Q: What is the target, and where does the binder sit?

A: It is an Asp23/Gls24 family envelope stress response protein from Actinomycetes, possibly a single domain. The site combines an exposed strand, the start of a helix and a proline-rich loop. All structures and binding effects here are computed predictions, with no laboratory measurement behind them.

Q: The target sequence is: MTLLQDNRTPEPAVIDGIDVDAVAAAVAGSAGVTALDGGPFGAVATYLPGRKVTGVVIGNGRVKVQVRSRWGVPAADLAASITAALAPLTGHRPVDVVIADIDDPPLSPSFRVPDGPPWPEPGLPPV

The starting minibinder, 63 residues long, is: GPPRELDEDELREILREYARRRGLPYDPRRYPPRDFTAYELRRITREVRGLPHFKLRFPSPPR

Predicted complex (target, then binder):
Amino acid sequence: MTLLQDNRTPEPAVIDGIDVDAVAAAVAGSAGVTALDGGPFGAVATYLPGRKVTGVVIGNGRVKVQVRSRWGVPAADLAASITAALAPLTGHRPVDVVIADIDDPPLSPSFRVPDGPPWPEPGLPPV
Amino acid sequence: GPPRELDEDELREILREYARRRGLPYDPRRYPPRDFTAYELRRITREVRGLPHFKLRFPSPPR
């Protein structure tokens, strides 16, 4: 029987000088993000003693975040929101935003799923 | 195998082929991949490449 308990606080989640929990929180709060995404097997994550942080990978001087996108959000808007949210946390490291999944369209009987943005105007037939 | 990550260059080629198949004029300056929703890119990519499983990668520029 151990007479002493382990009194250590949980270790901070700092990898390469980056607070991984803070990154995950900032991504989750970004406009257009519905969740951090770990992939089919949960393998996309930062692995820590006794836990992991889903959807955040730090290495090779880069920060990768993998997310589920809200339906209807342009990819540029999503990437810009995440990049802005991460700027104070990642320093000068490049950020890769990976969109791995998308929410379903809103459920409404009167709502029609858009066909996408207007593609180029129909071309005239060749002469 | 694991889902492929498609970058903007590959998405640009996919958009070009989609327009070609449908007889549409294509101007990449008017229709950059970033102006599409992820849903739209998924539909277009599925039609052109038959890929049911893929990820969209958007790197930030270096600061």
């Amino acid at each position: 029987m151990t007479l002493l308990q382990d009194n250590r606080t949980p270790e901070p989640a700092v990898i390469d000088g980056i607070d991984v929990d803070a990154v995950a929180a900032a991504v989750a709060g970004s406009a257009g993000v519905t969740a951090l995404d770990g992939g089919p097997f949960g393998a996309v994550a930062t692995y820590l003693p006794g836990r992991k942080v889903t959807g955040v990978v730090i290495g090779n001087g880069r920060v990768k975040v993998q997310v589920r996108s809200r339906w209807g959000v342009p990819a540029a808007d999503l990437a810009a929101s995440i990049t802005a949210a991460l700027a104070p946390l990642t320093g000068h490291r490049p950020v890769d935003v990976v969109i791995a999944d998308i929410d379903d369209p809103p459920l409404s009987p009167s709502f029609r799923v858009p066909d996408g943005p207007p593609w180029p105007e129909p071309g005239l037939p060749p002469v | 195998g694991p889902p492929r990550e498609l970058d903007e260059d590959e998405l640009r080629e996919i958009l070009r082929e989609y327009a070609r198949r449908r007889g549409l004029p294509y101007d990449p300056r008017r229709y950059p991949p970033r102006d599409f929703t992820a849903y739209e890119l998924r539909r277009i990519t599925r039609e052109v490449r038959g890929l049911p499983h893929f990820k969209l990668r958007f790197p930030s520029p270096p600061r």

How do they fit together?

A: Binder L56, F58 and S60 form backbone hydrogen bonds with target I99, V97 and V95. Binder L15, Y18, A19, L24, Y26, Y31 and F36 gather around target W119. This binder is the first parent sequence, meaning the best so far, on which each new design builds.

Q: Does A19L+E40D affect binding?

A: It seems to: predicted binding weakens. Binder A19, in the first helix, rests against target W119, while E40, in the second, grazes target P117. The design has no reliable placement on the target. Leucine may crowd the tryptophan, but neither replacement is tested alone.

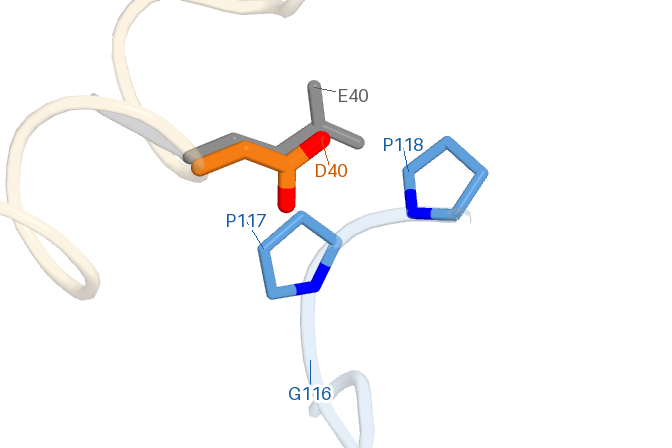
E40D beside target G116, P117 and P118, with the old side chain gray, the new one orange and target residues blue. Throughout, dashed lines are the polar contacts of just the one model drawn; only those that persist from model to model count as bonds in the text.

Q: Does L24F+A38E improve recognition of the target?

A: No, predicted recognition worsens greatly, and no dependable complex emerges. Binder loop residue L24 normally touches target W119, and helical A38 nestles against target I99 and I102. A charged glutamate plausibly suits those isoleucines poorly, though the bulkier phenylalanine could also interfere.

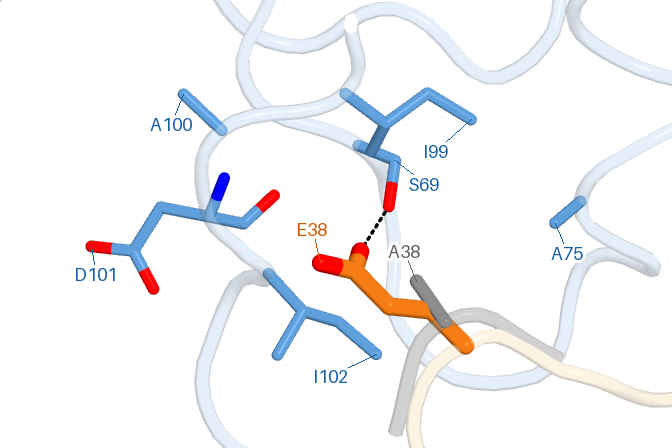
A38E among target A75, I99, D101 and I102.

Q: After F36Y+E40I, does the binder attach better?

A: No, it is predicted to attach far less well, with its position uncertain. Binder loop residue F36 lies against target P117 and W119. Tyrosine adds a hydroxyl that may lack a partner there, while isoleucine at 40 removes a charge and is less suited to a helix. Either could contribute.

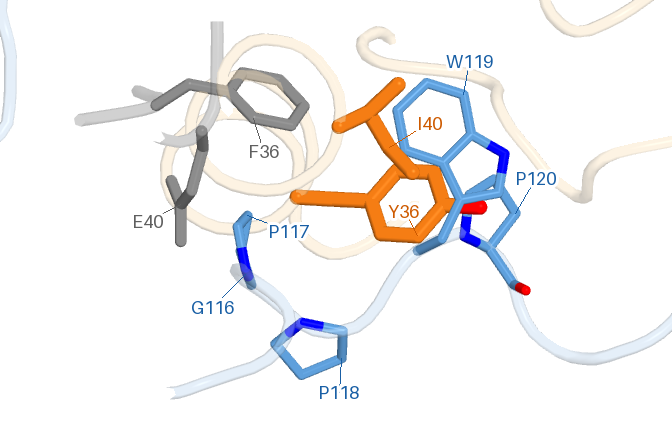
F36Y+E40I laid onto the parent's pose, beside target G116 through P120.

Q: Does P25I+R57T+S60A change binding?

A: Apparently: modelled binding weakens sharply, leaving no trustworthy arrangement. In the parent, binder R57 forms a salt bridge with target D96, S60 hydrogen-bonds to the backbone of target V95, and P25 skims target W119. A charge, a hydroxyl and a loop constraint disappear together, so the cause is unresolved.

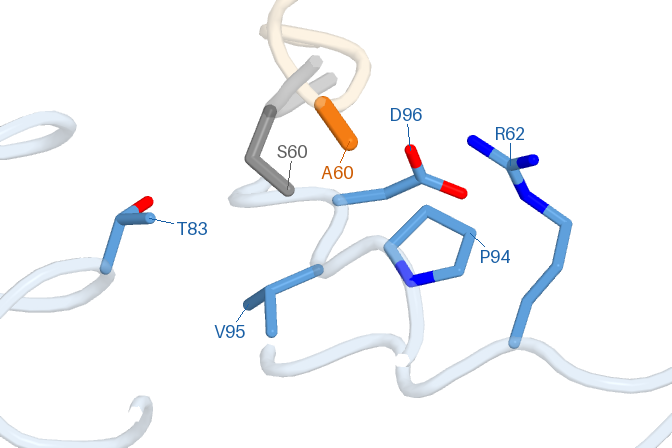
S60A near target P94, V95 and D96.

Q: Does F36W+P59R confer better recognition?

A: Yes, predicted recognition improves greatly, and this becomes the parent sequence. Binder W36 keeps phenylalanine's contacts with target A75, P117 and W119, using a larger ring. In the binder strand, P59 hardly reaches target D96, whereas R59 packs against it and forms a salt bridge, despite the nearby positive target R62. Binder R57 gives up both its own bridge and its proximity to that arginine, and S60 loses packing on target V95. This design alone cannot divide the credit.

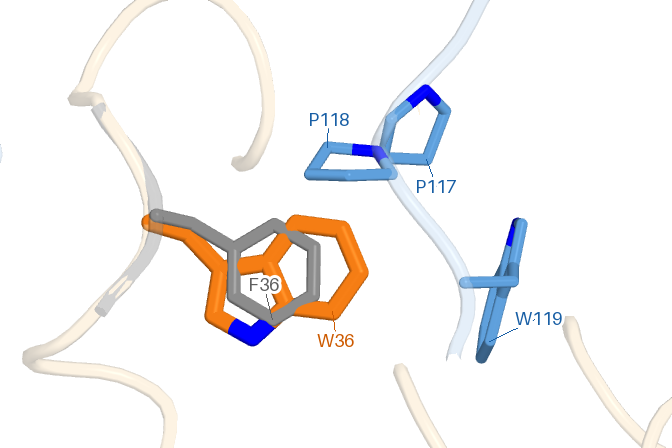
F36W against target P117, P118 and W119.

Q: With E5L+R43H, is attachment better than before?

A: No, it is expected to be much poorer. Near the binder's N terminus, L5 retains the contact with target V98 but cannot reproduce glutamate's salt bridge to target K64. Binder position 43 has no stable target contact either way, so the lost bridge is the likelier cause, although unproven.

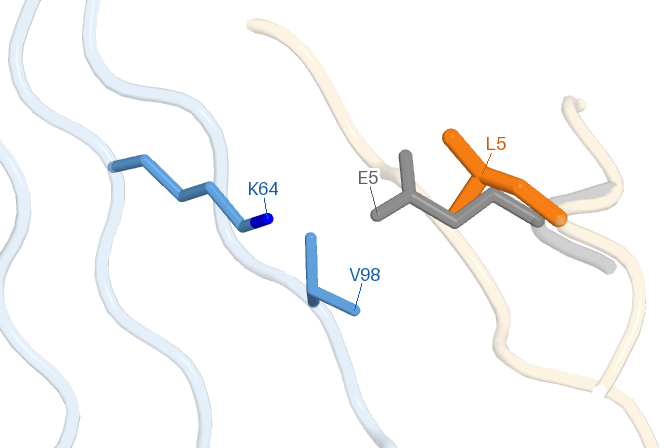
E5L beside target K64 and V98.

Q: Does L56I+R59Y affect binding?

A: It seems to: computed binding weakens. Binder I56 preserves the backbone bond to target I99. Y59 leans on target P94 instead of pairing with target D96, which binder R57 takes back, and S60 loses a hydrogen bond to target V95. The new packing may not repay the lost polar contacts.

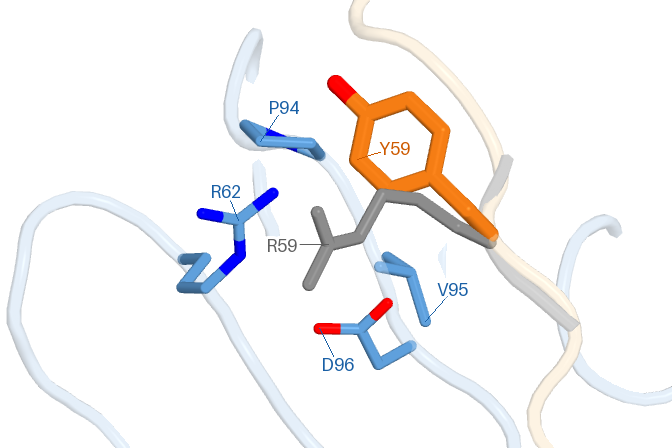
R59Y near target R62, P94, V95 and D96.

Q: Does R30L+T37D+R59I improve recognition?

A: No, predicted recognition is far worse, without a convincing bound structure. Isoleucine cannot keep binder R59's salt bridge, and aspartate brings charge to where binder T37 meets target G72 and V73. Binder R30 only brushes target P120. Their separate effects are unknown.

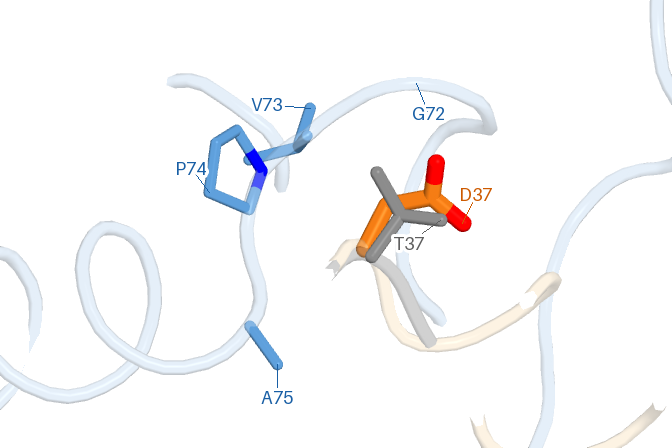
T37D beside target G72, V73, P74 and A75.

Q: After R59P alone, does the binder attach better?

A: No, modelled attachment is much weaker. Proline scarcely touches target D96, and binder R57 resumes its bridge to that residue, close to target R62. Since binder W36 remains, this isolates a large advantage for arginine over proline at 59. Charge pairing probably contributes, and proline's constrained backbone may also suit the strand poorly.

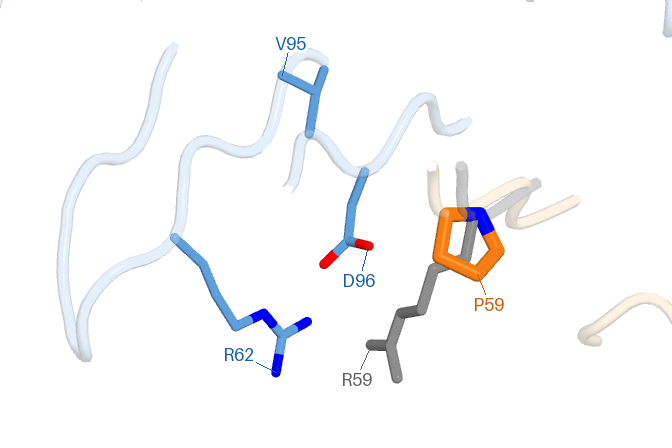
R59P near target R62, V95 and D96.

Q: Does R57K+S60K alter binding?

A: It appears to: predicted binding declines. Binder K57 still lies against target D96 and V98. K60 keeps the backbone pairing with target V95 and reaches target T83, but loses serine's additional hydrogen bond. Binder R59 also loses packing against target D96. These small losses may outweigh the added contacts.

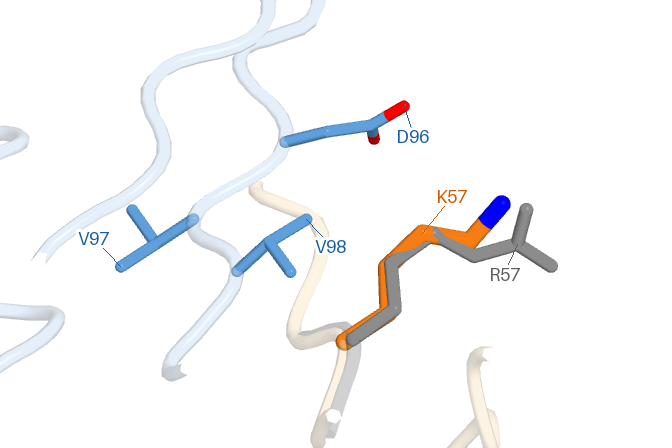
R57K over target D96, V97 and V98.

Q: Does T37L give improved recognition?

A: No, computed recognition falls steeply, and the binder cannot be placed with confidence. Its T37 sits in a loop against target G72 and V73. Leucine is longer and lacks a hydroxyl, so it may fit badly or unsettle the start of the binder's second helix.

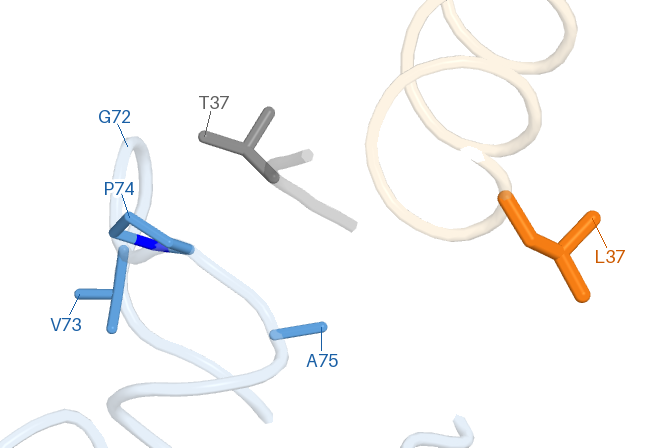
T37L laid onto the parent's pose, beside target G72 through A75.

Q: With E40M, does the binder hold on better?

A: No, it is predicted to hold far less well, with no reliable docking. Binder E40 has no persistent target contact in this parent, so contacts do not explain the result. Glutamate may support the binder's own fold, which would fit the poorer designs containing D40 and I40.

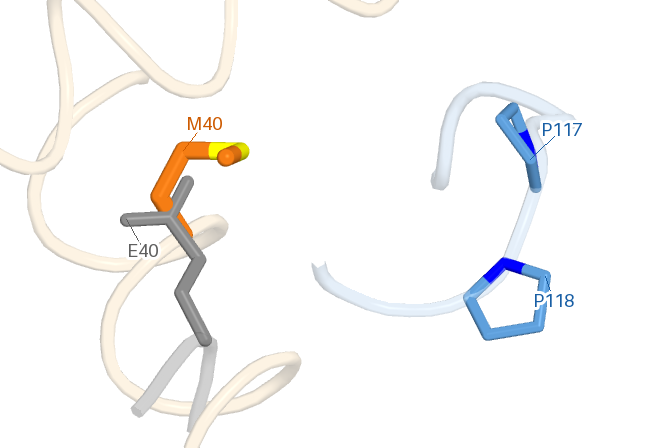
E40M near target P117 and P118.

Q: Does L24I+R59P affect binding?

A: It seems to: predicted binding weakens greatly. Binder I24 touches target W119 as leucine does, while P59 again forfeits the bridge to target D96. R59P causes a large drop by itself, so little can be concluded about isoleucine.

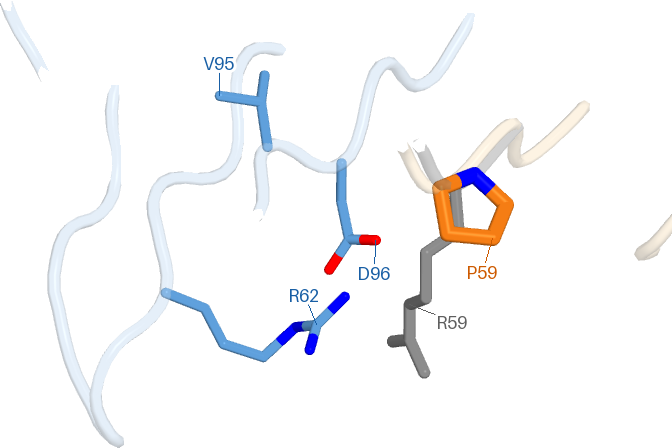
R59P beside target R62, V95 and D96.

Q: Does P32S improve recognition?

A: Yes, modelled recognition improves, making this the parent sequence. Neither residue at this binder loop position steadily contacts the target. Elsewhere, binder R42 gains a hydrogen bond to the backbone of target A100, and binder R63 settles against target H92. The benefit looks indirect, perhaps because serine lets the loop adjust.

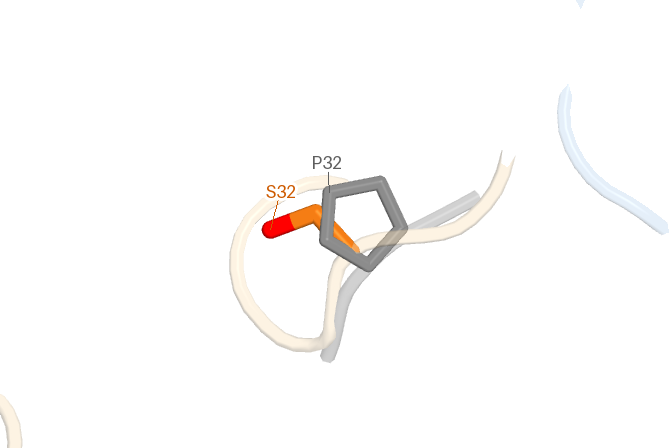
P32S, with no target residue close enough to draw.

Q: After R34W+D35M+R63A, is attachment better?

A: No, predicted attachment is far worse. In the binder loop, W34 adds contacts with target A75 and M35 reaches target P120. However, binder F58 loses its packing against target A75 and I99, and A63 only grazes target H92. The added bulk may gain loop contacts at the strand's expense.

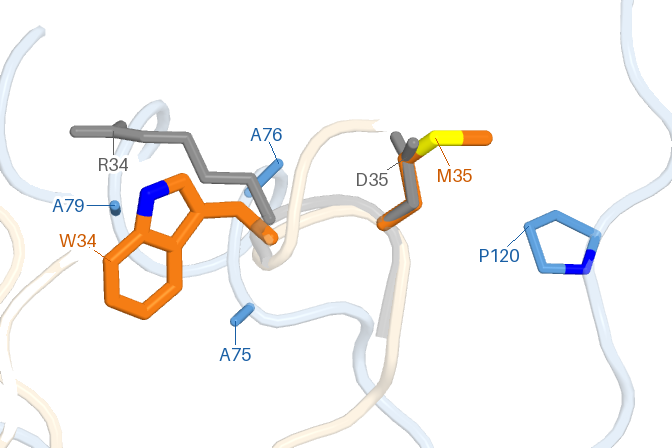
R34W+D35M near target A75, A76, A79 and P120.

Q: Does P25S+W36F+R57H change binding?

A: Apparently: computed binding weakens. Binder S25 gains a backbone hydrogen bond to target W119, and H57 a hydrogen bond to target D96. But the smaller F36 loses tryptophan's contacts with target P117 and P118. Less ring coverage of these prolines is a plausible cause, though it is not isolated.

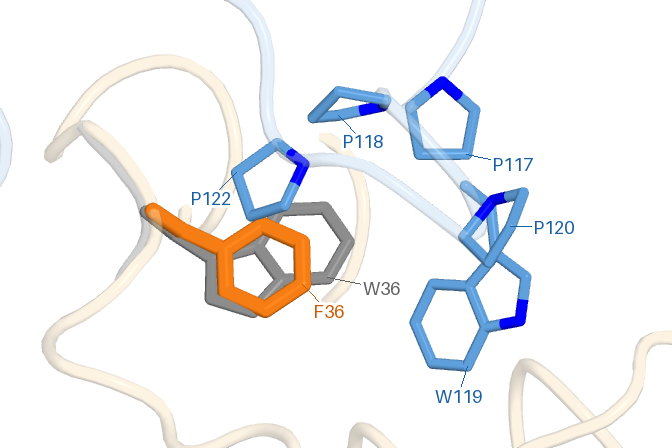
W36F beside target P117, P118 and W119.

Q: Does Y31R+H53D+K55P confer better recognition?

A: Yes, predicted recognition improves, and all three loop replacements enter the parent sequence. Binder R31 keeps contact with target P120 but leaves W119, P55 keeps target A100 but leaves Q66 and V98, and position 53 still makes no lasting contact. Binder R34 gains a backbone bond to target A75, while R42 loses its bridge to target D101. These contacts do not readily explain the gain; proline might steady the approach to the binder strand.

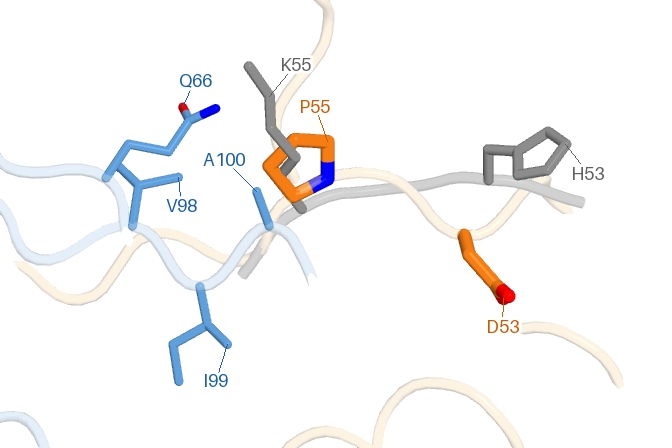
K55P+H53D with target Q66, V98, I99 and A100.

Q: Which design is best overall?

A: The one carrying Y31R+P32S+W36 in place of F36, together with H53D+K55P+P59R. It has a confidently modelled interface and is predicted to bind far better than the start. Its sequence is: GPPRELDEDELREILREYARRRGLPYDPRRRSPRDWTAYELRRITREVRGLPDFPLRFRSPPR

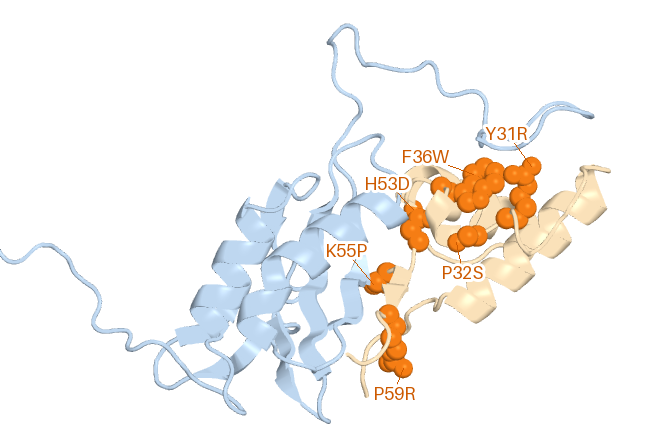
The whole final complex, with the target pale blue, the binder pale orange and side chains that differ from the start as orange spheres.

Q: What does this target want from a binder?

A: The predictions favor backbone pairing from binder positions 56, 58 and 60 along target V95 to I99, with arginine at 59 facing target D96. They also favor nonpolar cover for target W119 and P117, supplied by binder Y18, A19, L24 and W36.

Single replacements give the clearest support for binder R59, T37, E40 and S32, the last two apparently acting indirectly. Combined replacements suggest, less firmly, keeping acidic E5 for target K64, small A38 against the target isoleucines, a broad ring at 36, F58's packing and S60's hydroxyl.

The predictions disfavor proline at binder position 59, leucine at 37 and methionine at 40, and caution against extra bulk that adds loop contacts while the strand loses its packing.